# Substitutions in a minibinder against Hymenolepididae phosphoserine phosphatase

Target, phosphoserine phosphatase from Hymenolepididae: MPDFSHIKVVCLDVDGTVCPEEGIDEVGEYCRKGDIVREIRLIASLRANKIDIYLVSGGLFDLVIRVARQLGIPEDHVYANRLIYDANGMVIDFDRTQPVSHSMGKAEVVALLKSKLSPGDGVLIIGDGAIDAAACPPADAFIGFGGIYERQTVKSRAKYYFYSMDDIHKFLEDAGLIRSPCLNDL

Starting minibinder: PSQAFLEEFVRFLKEEVGIFAQAPEDVLFDMLRNWDLEEFIDSLAVILREAGHREGERKLRRLRRKLRAQ

Structure prediction before any mutation:
């Protein structure tokens, strides 16, 4: 059983992990209602263990922020691409300072977050795609998620691979990242 | 992705989606080579669906299939 007790930051991919690929759901949670509850539970468990959580997406910020709001993740913990508009509201460019607009941009985010940690503390990235896996390193671990889409190239290479958020939660408990609430606090 | 695919995607962005209409093509080719295209396509799908742009949605599904075949 691996030891993840040194992980202090978790980066979550959005599309294919917390949302269907084409379905950032603006209307409701009818097709993902059970999954969002498990995602919220995972996030609450991580926060209770003093773990910082970030959404890291190659998608557009104006849409990814909707997912962040549903999950209770603050705007300054969201990395996504931003468009630049002219005075008439037409899109004319994109924000080149966003790491996710760069080649290997998810690895840049992980490196930045890791640079703020004490030596020996680590970053975990969870995602469904090869780009997420390629951010490890500098991430200390990658967990592949196949609950929405099973990408065979990721599954065959990932050391850790799960099909449900409940299985990820259980694994993180067993690996020492998530612990039961302190009895003195109850 | 191939240069032919990138040229088709840039035309799609400018003509069907109506974004980046005045951006230089070289800037957009660089963007499309560096960005995670699968995740960008996911955002575009939401934009087109919210706009009711059914022809754009059909063309986007075709582009995603072509990307995955690269």
């Amino acid at each position: 059983m691996p030891d993840f007790s040194h992980i202090k930051v978790v980066c979550l991919d959005v599309d294919g992990t917390v949302c269907p690929e084409e379905g950032i759901d603006e209307v409701g949670e009818y097709c993902r209602k059970g999954d969002i509850v498990r995602e919220i539970r995972l996030i609450a468990s991580l926060r209770a263990n003093k773990i910082d959580i970030y959404l890291v997406s190659g998608g557009l910020f104006d849409l990814v922020i909707r997912v962040a709001r549903q999950l209770g993740i603050p705007e300054d913990h969201v990395y996504a691409n931003r468009l630049i508009y002219d005075a008439n509201g037409m899109v004319i460019d994109f924000d080149r300072t966003q790491p996710v607009s760069h080649s290997m941009g998810k690895a840049e985010v992980v490196a930045l977050l890791k640079s703020k940690l004490s030596p020996g503390d680590g970053v975990l990235i969870i995602g469904d795609g090869a780009i997420d896996a390629a951010a490890c390193p500098p991430a200390d671990a990658f967990i592949g998620f196949g609950g929405i889409y099973e990408r065979q190239t990721v599954k065959s290479r990932a050391k850790y691979y799960f099909y449900s958020m409940d299985d990820i939660h259980k694994f993180l408990e067993d690996a020492g990242l998530i612990r039961s609430p302190c009895l003195n606090d109850l | 992705p191939s240069q032919a695919f990138l040229e088709e995607f840039v035309r799609f962005l400018k003509e069907e989606v109506g974004i980046f209409a005045q951006a230089p093509e070289d800037v957009l080719f660089d963007m499309l080579r560096n960005w995670d295209l699968e995740e960008f396509i996911d955002s575009l799908a939401v934009i087109l669906r919210e706009a009711g742009h059914r022809e754009g949605e059909r063309k986007l599904r075709r582009l995603r299939r072509k990307l995955r075949a690269q």

All structures and changes in binding described here were computed, not measured.

## 1. Met31→Val

The Met31→Val mutant was predicted to be a far worse binder than the starting design. Met31, in the binder's second helix, had rested against target Phe94, whereas the mutant could not be placed reliably on the target. Short, branched valine may have lacked the reach to cover that aromatic ring.

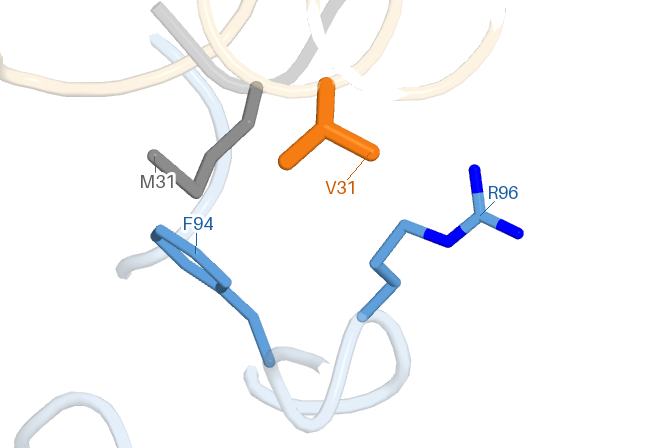
Met31→Val near target Phe94 and Arg96, with the old side chain gray, the new one orange and target residues blue. Throughout, dashed lines are the polar contacts of just the one model drawn; the description keeps to bonds found in a majority of the models.

## 2. Glu39→Trp

Mutant Glu39→Trp showed a large predicted loss in affinity. From the binder's third helix, Glu39 had formed a salt bridge with target Lys106 and a hydrogen bond to the Gly58 backbone, despite lying near the target's acidic Asp13 and Asp132. No dependable binding mode emerged with tryptophan, which was probably too bulky for this polar site.

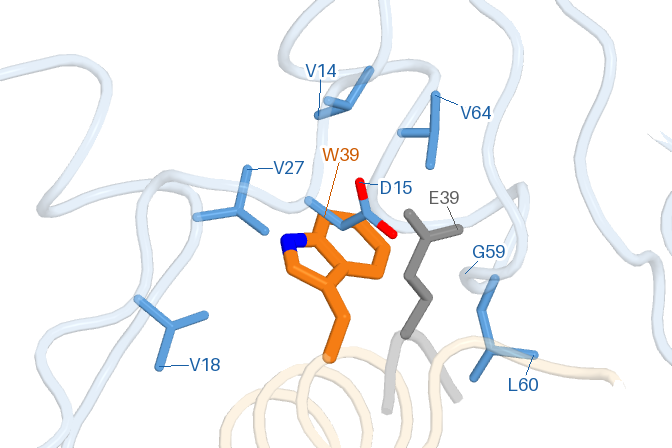
Glu39→Trp with target residues including Asp15, Gly59 and Leu60.

## 3. Phe40→Tyr

With Phe40→Tyr, the modelled complex seemed much more loosely bound. Phe40, also in the third helix, had lain against target Leu60, and the mutant's position was uncertain. Tyrosine adds only a hydroxyl, suggesting that this hydrophobic contact had little tolerance for extra size or polarity.

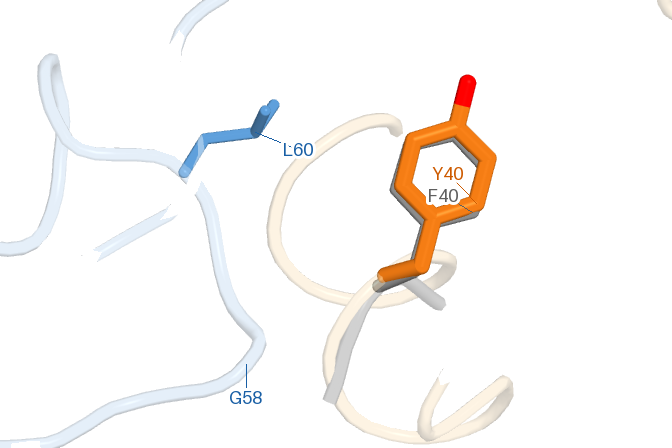
Phe40→Tyr beside target Gly58 and Leu60.

## 4. Phe40→Trp/Ala45→Val

Phe40→Trp/Ala45→Val was expected to bind far worse than the starting design. Both substitutions enlarged third-helix side chains that had touched the target, Phe40 at Leu60 and Ala45 at Glu22. Crowding was plausible at either site, but no reliable complex was obtained and their effects could not be separated.

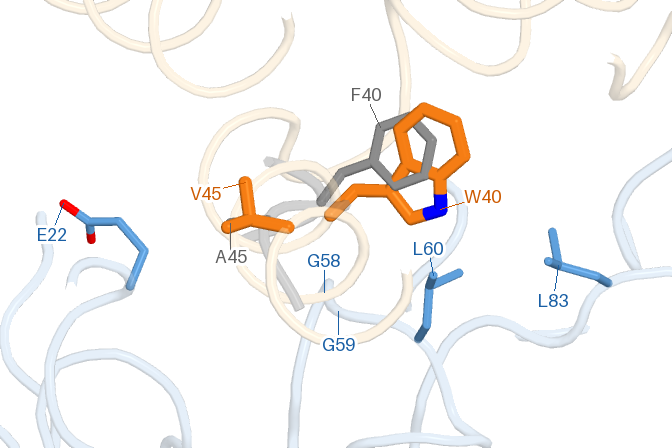
Phe40→Trp/Ala45→Val with target residues including Glu22, Leu60 and Leu83.

## 5. Met31→Trp

For Met31→Trp, the prediction was a steep drop in affinity. The methionine contact with target Phe94 gave way to an ill-defined arrangement of the two proteins. Since both a smaller and a larger hydrophobic residue had fared poorly, shape seemed to matter more here than hydrophobicity alone.

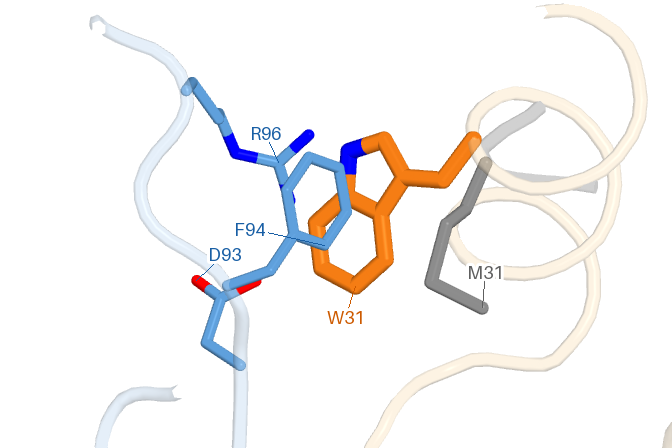
Met31→Trp, laid onto the earlier design's pose, near target Asp93, Phe94 and Arg96.

## 6. Glu39→Pro

With Glu39→Pro, the computed complex appeared far looser. Proline could supply neither the salt bridge to target Lys106 nor the side-chain hydrogen bond to Gly58, and the mutant found no convincing placement. Its ring and missing amide hydrogen may also have distorted the binder's third helix.

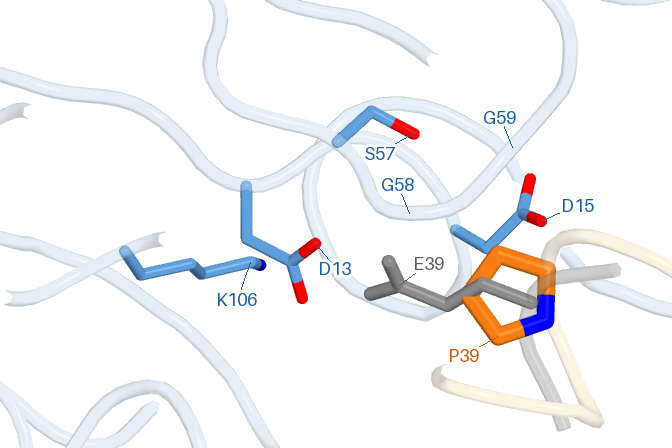
Glu39→Pro among target Asp13, Asp15, Gly58 and Lys106.

## 7. Val27→Asn

Val27→Asn was predicted to be a better binder and became the current lead. Position 27, in the binder's second helix, only grazed target Arg96, whether as valine or as asparagine. A polar amide is a reasonable neighbor for arginine, but the contacts did not explain the gain.

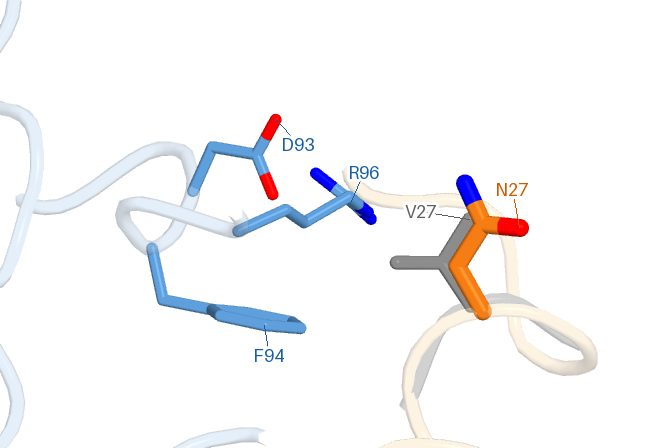
Val27→Asn near target Asp93, Phe94 and Arg96.

## 8. Met31→Ile

Against the current lead, Met31→Ile brought a large loss in predicted affinity. Methionine had leaned on target Phe94, but isoleucine, though similar in size, left the binding mode unresolved. Together with valine and tryptophan, this suggested that the contact needed a slender, flexible side chain.

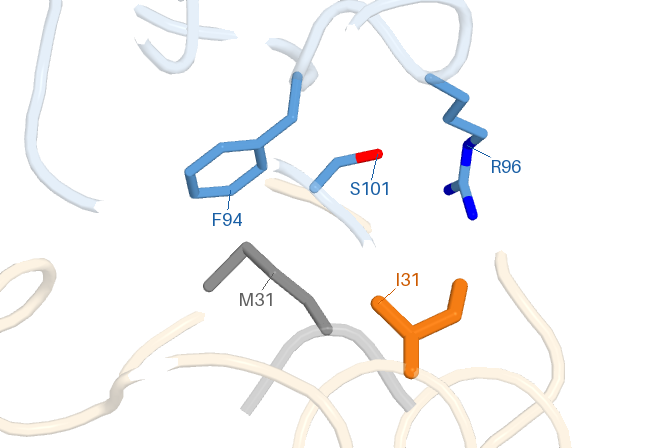
Met31→Ile near target Phe94, Arg96 and Ser101.

## 9. Glu39→Gln

With Glu39→Gln, the modelled complex seemed more loosely bound than the current lead. Glutamine kept the contacts with target Asp15 and Gly58 and turned the repulsion from Asp13 into a hydrogen bond, but lost the Lys106 salt bridge. Elsewhere, binder Arg68 came near the like-charged target Arg151. A side chain this long may have needed the salt bridge to offset the cost of fitting into the site.

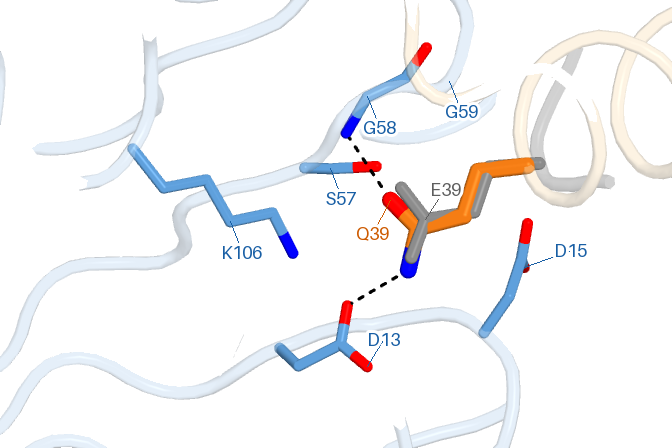
Glu39→Gln among target Asp13, Asp15, Gly58 and Lys106.

## 10. Asp42→Met/Ser43→Phe

Asp42→Met/Ser43→Phe was computed to bind far worse than the current lead. In the binder's third helix, Asp42 had sat against the like-charged target Asp15, while Ser43 had touched target Leu60 and hydrogen-bonded to its backbone. The mutant had no trustworthy placement. Replacing a small hydrogen-bonding residue with a large ring could have been responsible, but neither substitution was tested alone.

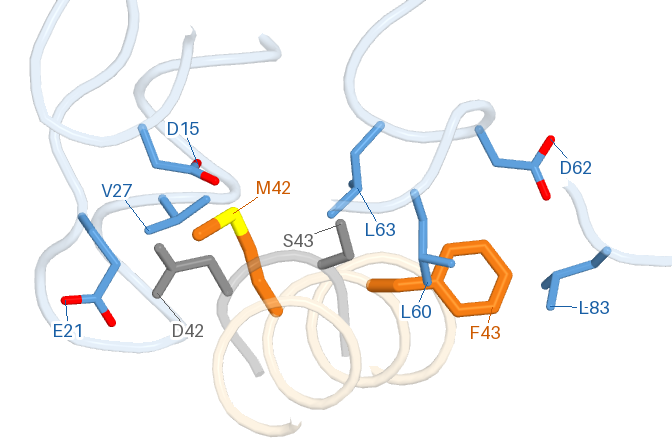
Asp42→Met/Ser43→Phe with target residues including Asp15, Glu21, Leu60 and Leu63.

## 11. Glu39→Ala

Mutant Glu39→Ala showed a predicted gain in affinity and was carried forward as the current lead, alongside Asn27. Alanine still touched target Gly58, but gave up the hydrogen bond, the Lys106 salt bridge, the Asp15 contact and the repulsion from Asp13. Binder Trp35 gained a hydrogen bond to the target's Ser101 backbone, and binder Ala45 met target Glu22, although binder Asp42 also approached that acid. The salt bridge was thus dispensable, perhaps because a short side chain let the helix seat better.

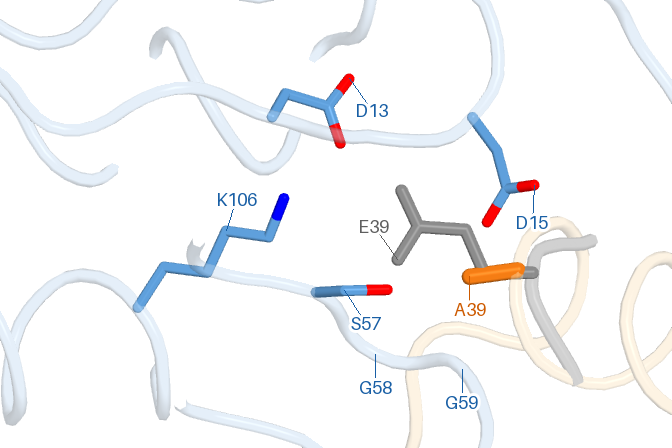
Glu39→Ala among target Asp13, Asp15, Gly58 and Lys106.

## 12. Arg68→Ile

With Arg68→Ile, the predicted complex seemed about as tightly bound, and the current lead was kept. Arg68, in the binder's fourth helix, had paired with target Glu21, whereas isoleucine made no lasting contact. Binder Asn34 lost its contact with target His102, and binder Trp35 its hydrogen bond to Ser101. A new salt bridge from binder Glu38 to target Arg151, with less repulsion between binder Asp42 and target Glu21, may have compensated.

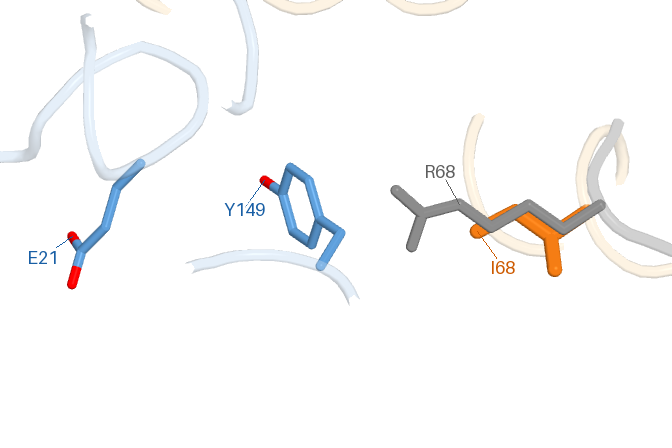
Arg68→Ile near target Glu21 and Tyr149.

## 13. Ile19→Met/Asp36→Thr

Ile19→Met/Asp36→Thr was predicted to be a much poorer binder than the current lead. Both positions lay in binder loops. Met19 preserved the contact with target Val91, but Thr36 only brushed target Gly58 and Ile131, where Asp36 had rested on Ile131. Binder Asp42 and Ala45 lost their contacts with target Asp15 and Glu22, while binder Val46 reached target Tyr30. The third helix may have shifted, though the cause could not be assigned to either substitution.

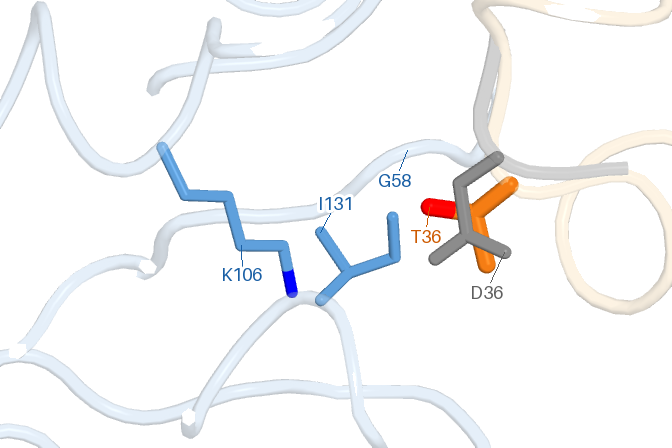
Asp36→Thr near target Gly58, Lys106 and Ile131.

## 14. Phe20→Tyr/Phe40→Met

For Phe20→Tyr/Phe40→Met, computed affinity fell far below that of the current lead. The binder's loop residue Phe20 had covered target Val91, Ile92 and Asp93 and shared a backbone hydrogen bond with Val91, while binder Phe40 had met target Leu60. The mutant could not be positioned with any certainty. Either the added hydroxyl or the lost ring could have disturbed hydrophobic packing.

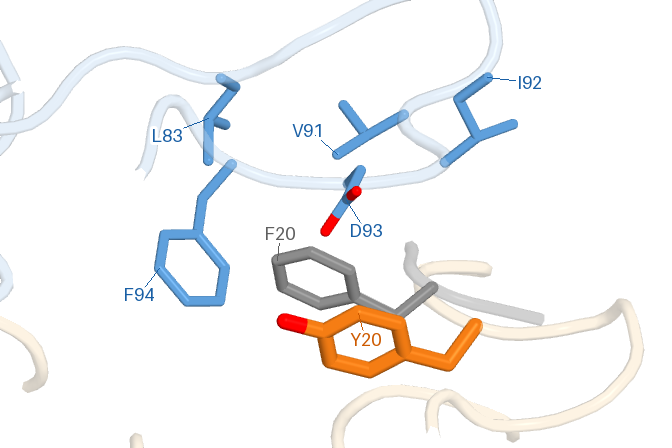
Phe20→Tyr, laid onto the earlier design's pose, near target Leu83 and Val91 through Phe94.

## 15. Gly18→Pro/Ala39→Asp

With Gly18→Pro/Ala39→Asp, the modelled complex seemed more tightly bound, and this mutant became the current lead. Asp39 restored the salt bridge to target Lys106 and the hydrogen bond to the Gly58 backbone with a shorter side chain than glutamate, although it lay near target Asp13 and Asp15.

Pro18, like glycine, hardly reached target Met90, but the binder loop around it rearranged. The backbone hydrogen bond to target Val91 passed from Phe20 to Ile19, Phe20 exchanged target Ile92 and Asp93 for Leu83, and Ala23 met Val91. Proline may have stiffened the loop, but neither substitution could be credited separately.

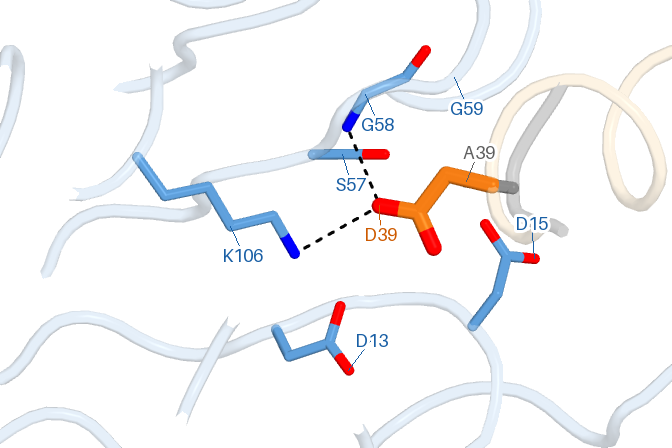
Ala39→Asp among target Asp13, Asp15, Gly58 and Lys106.

## 16. Pro24→Leu

Pro24→Leu was expected to bind far worse than the current lead. The binder's loop residue Pro24 had rested on target Ile92, whereas leucine lay against Val91 and Asp93. Binder Ile19 lost both its packing and its backbone hydrogen bond with Val91, and binder Asn27 traded a hydrogen bond to the Ile92 backbone for one to Asp93. Binder Arg64 also neared target Arg151. Proline's rigidity had probably kept the loop aligned with this edge of the target.

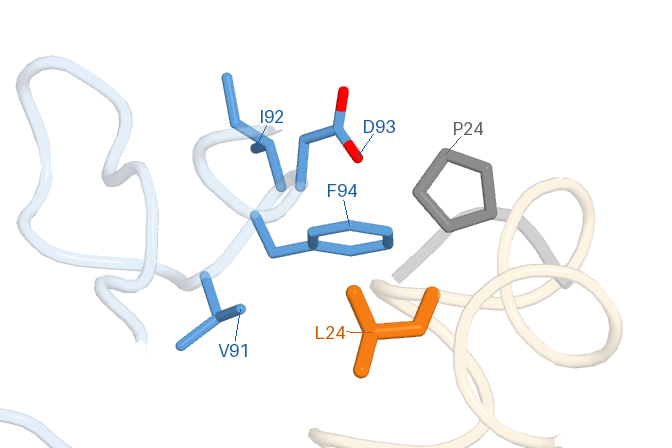
Pro24→Leu beside target Val91, Ile92, Asp93 and Phe94.

## 17. Asp42→Tyr

Mutant Asp42→Tyr showed essentially no change in predicted affinity and was not carried forward. Tyrosine kept the contact with target Asp15 without the charge repulsion, and binder Arg68 gained a salt bridge to target Glu29. These contacts did not explain the lack of a gain, but position 42 appeared able to accept a large neutral residue.

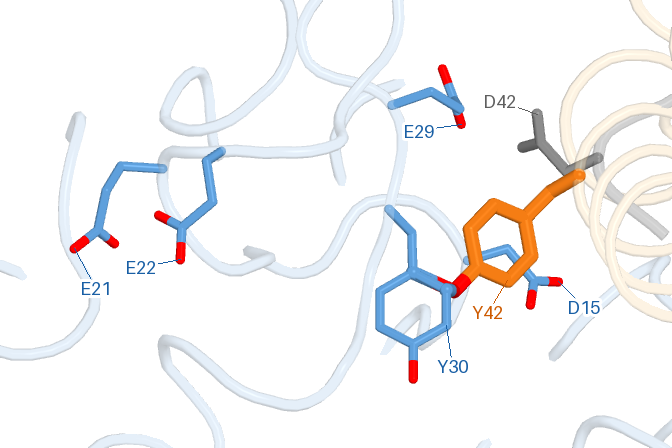
Asp42→Tyr with target residues including Asp15, Glu21 and Glu22.

## Final design and what the target favors

The best design overall was mutant 15, which differed from the start by Gly18→Pro/Val27→Asn/Glu39→Asp. It was predicted to bind far better than the starting design, with a confidently modelled interface.

Final sequence: PSQAFLEEFVRFLKEEVPIFAQAPEDNLFDMLRNWDLEDFIDSLAVILREAGHREGERKLRRLRRKLRAQ

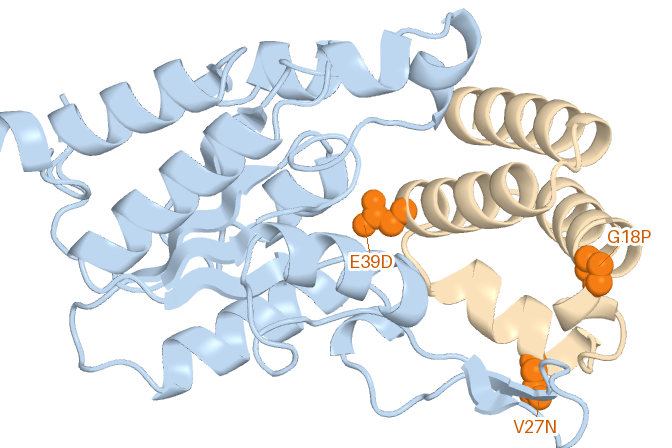
The final complex, with the target pale blue, the binder pale orange and the side chains that differ from the start as orange spheres.

The predictions favored keeping the hydrophobic center of the interface: a flexible methionine at binder position 31 against target Phe94, and phenylalanine at 40 against Leu60. Branched or bulky residues at 31 and tyrosine at 40 were strongly disfavored. Binder Trp35, which touched both target residues, and Val46 and Ile47, on target Leu63, were never varied. Ser43 hydrogen-bonded to the Leu60 backbone and was replaced only in a pair that fared poorly.

At binder position 39, facing target Gly58 and Lys106, the predictions favored a short side chain: alanine, or aspartate when accompanied by Pro18. Glutamine, tryptophan and proline were the residues to avoid.

Along target Val91 to Arg96, the favored arrangement had binder Ile19 and Phe20 on Val91, a rigid Pro24 on Ile92, and a polar Asn27, which in the final model hydrogen-bonded to the Ile92 backbone and Arg96. Around the rim, binder Asp30, Asp36, Arg49, Glu50 and Arg64 paired with target Arg96, Lys106, Asp25, Arg66 and Glu22, respectively. Removing a salt bridge at binder position 68 or a repulsion at 42 made little computed difference, so the predictions favored preserving side-chain fit and loop shape over adjusting those charges.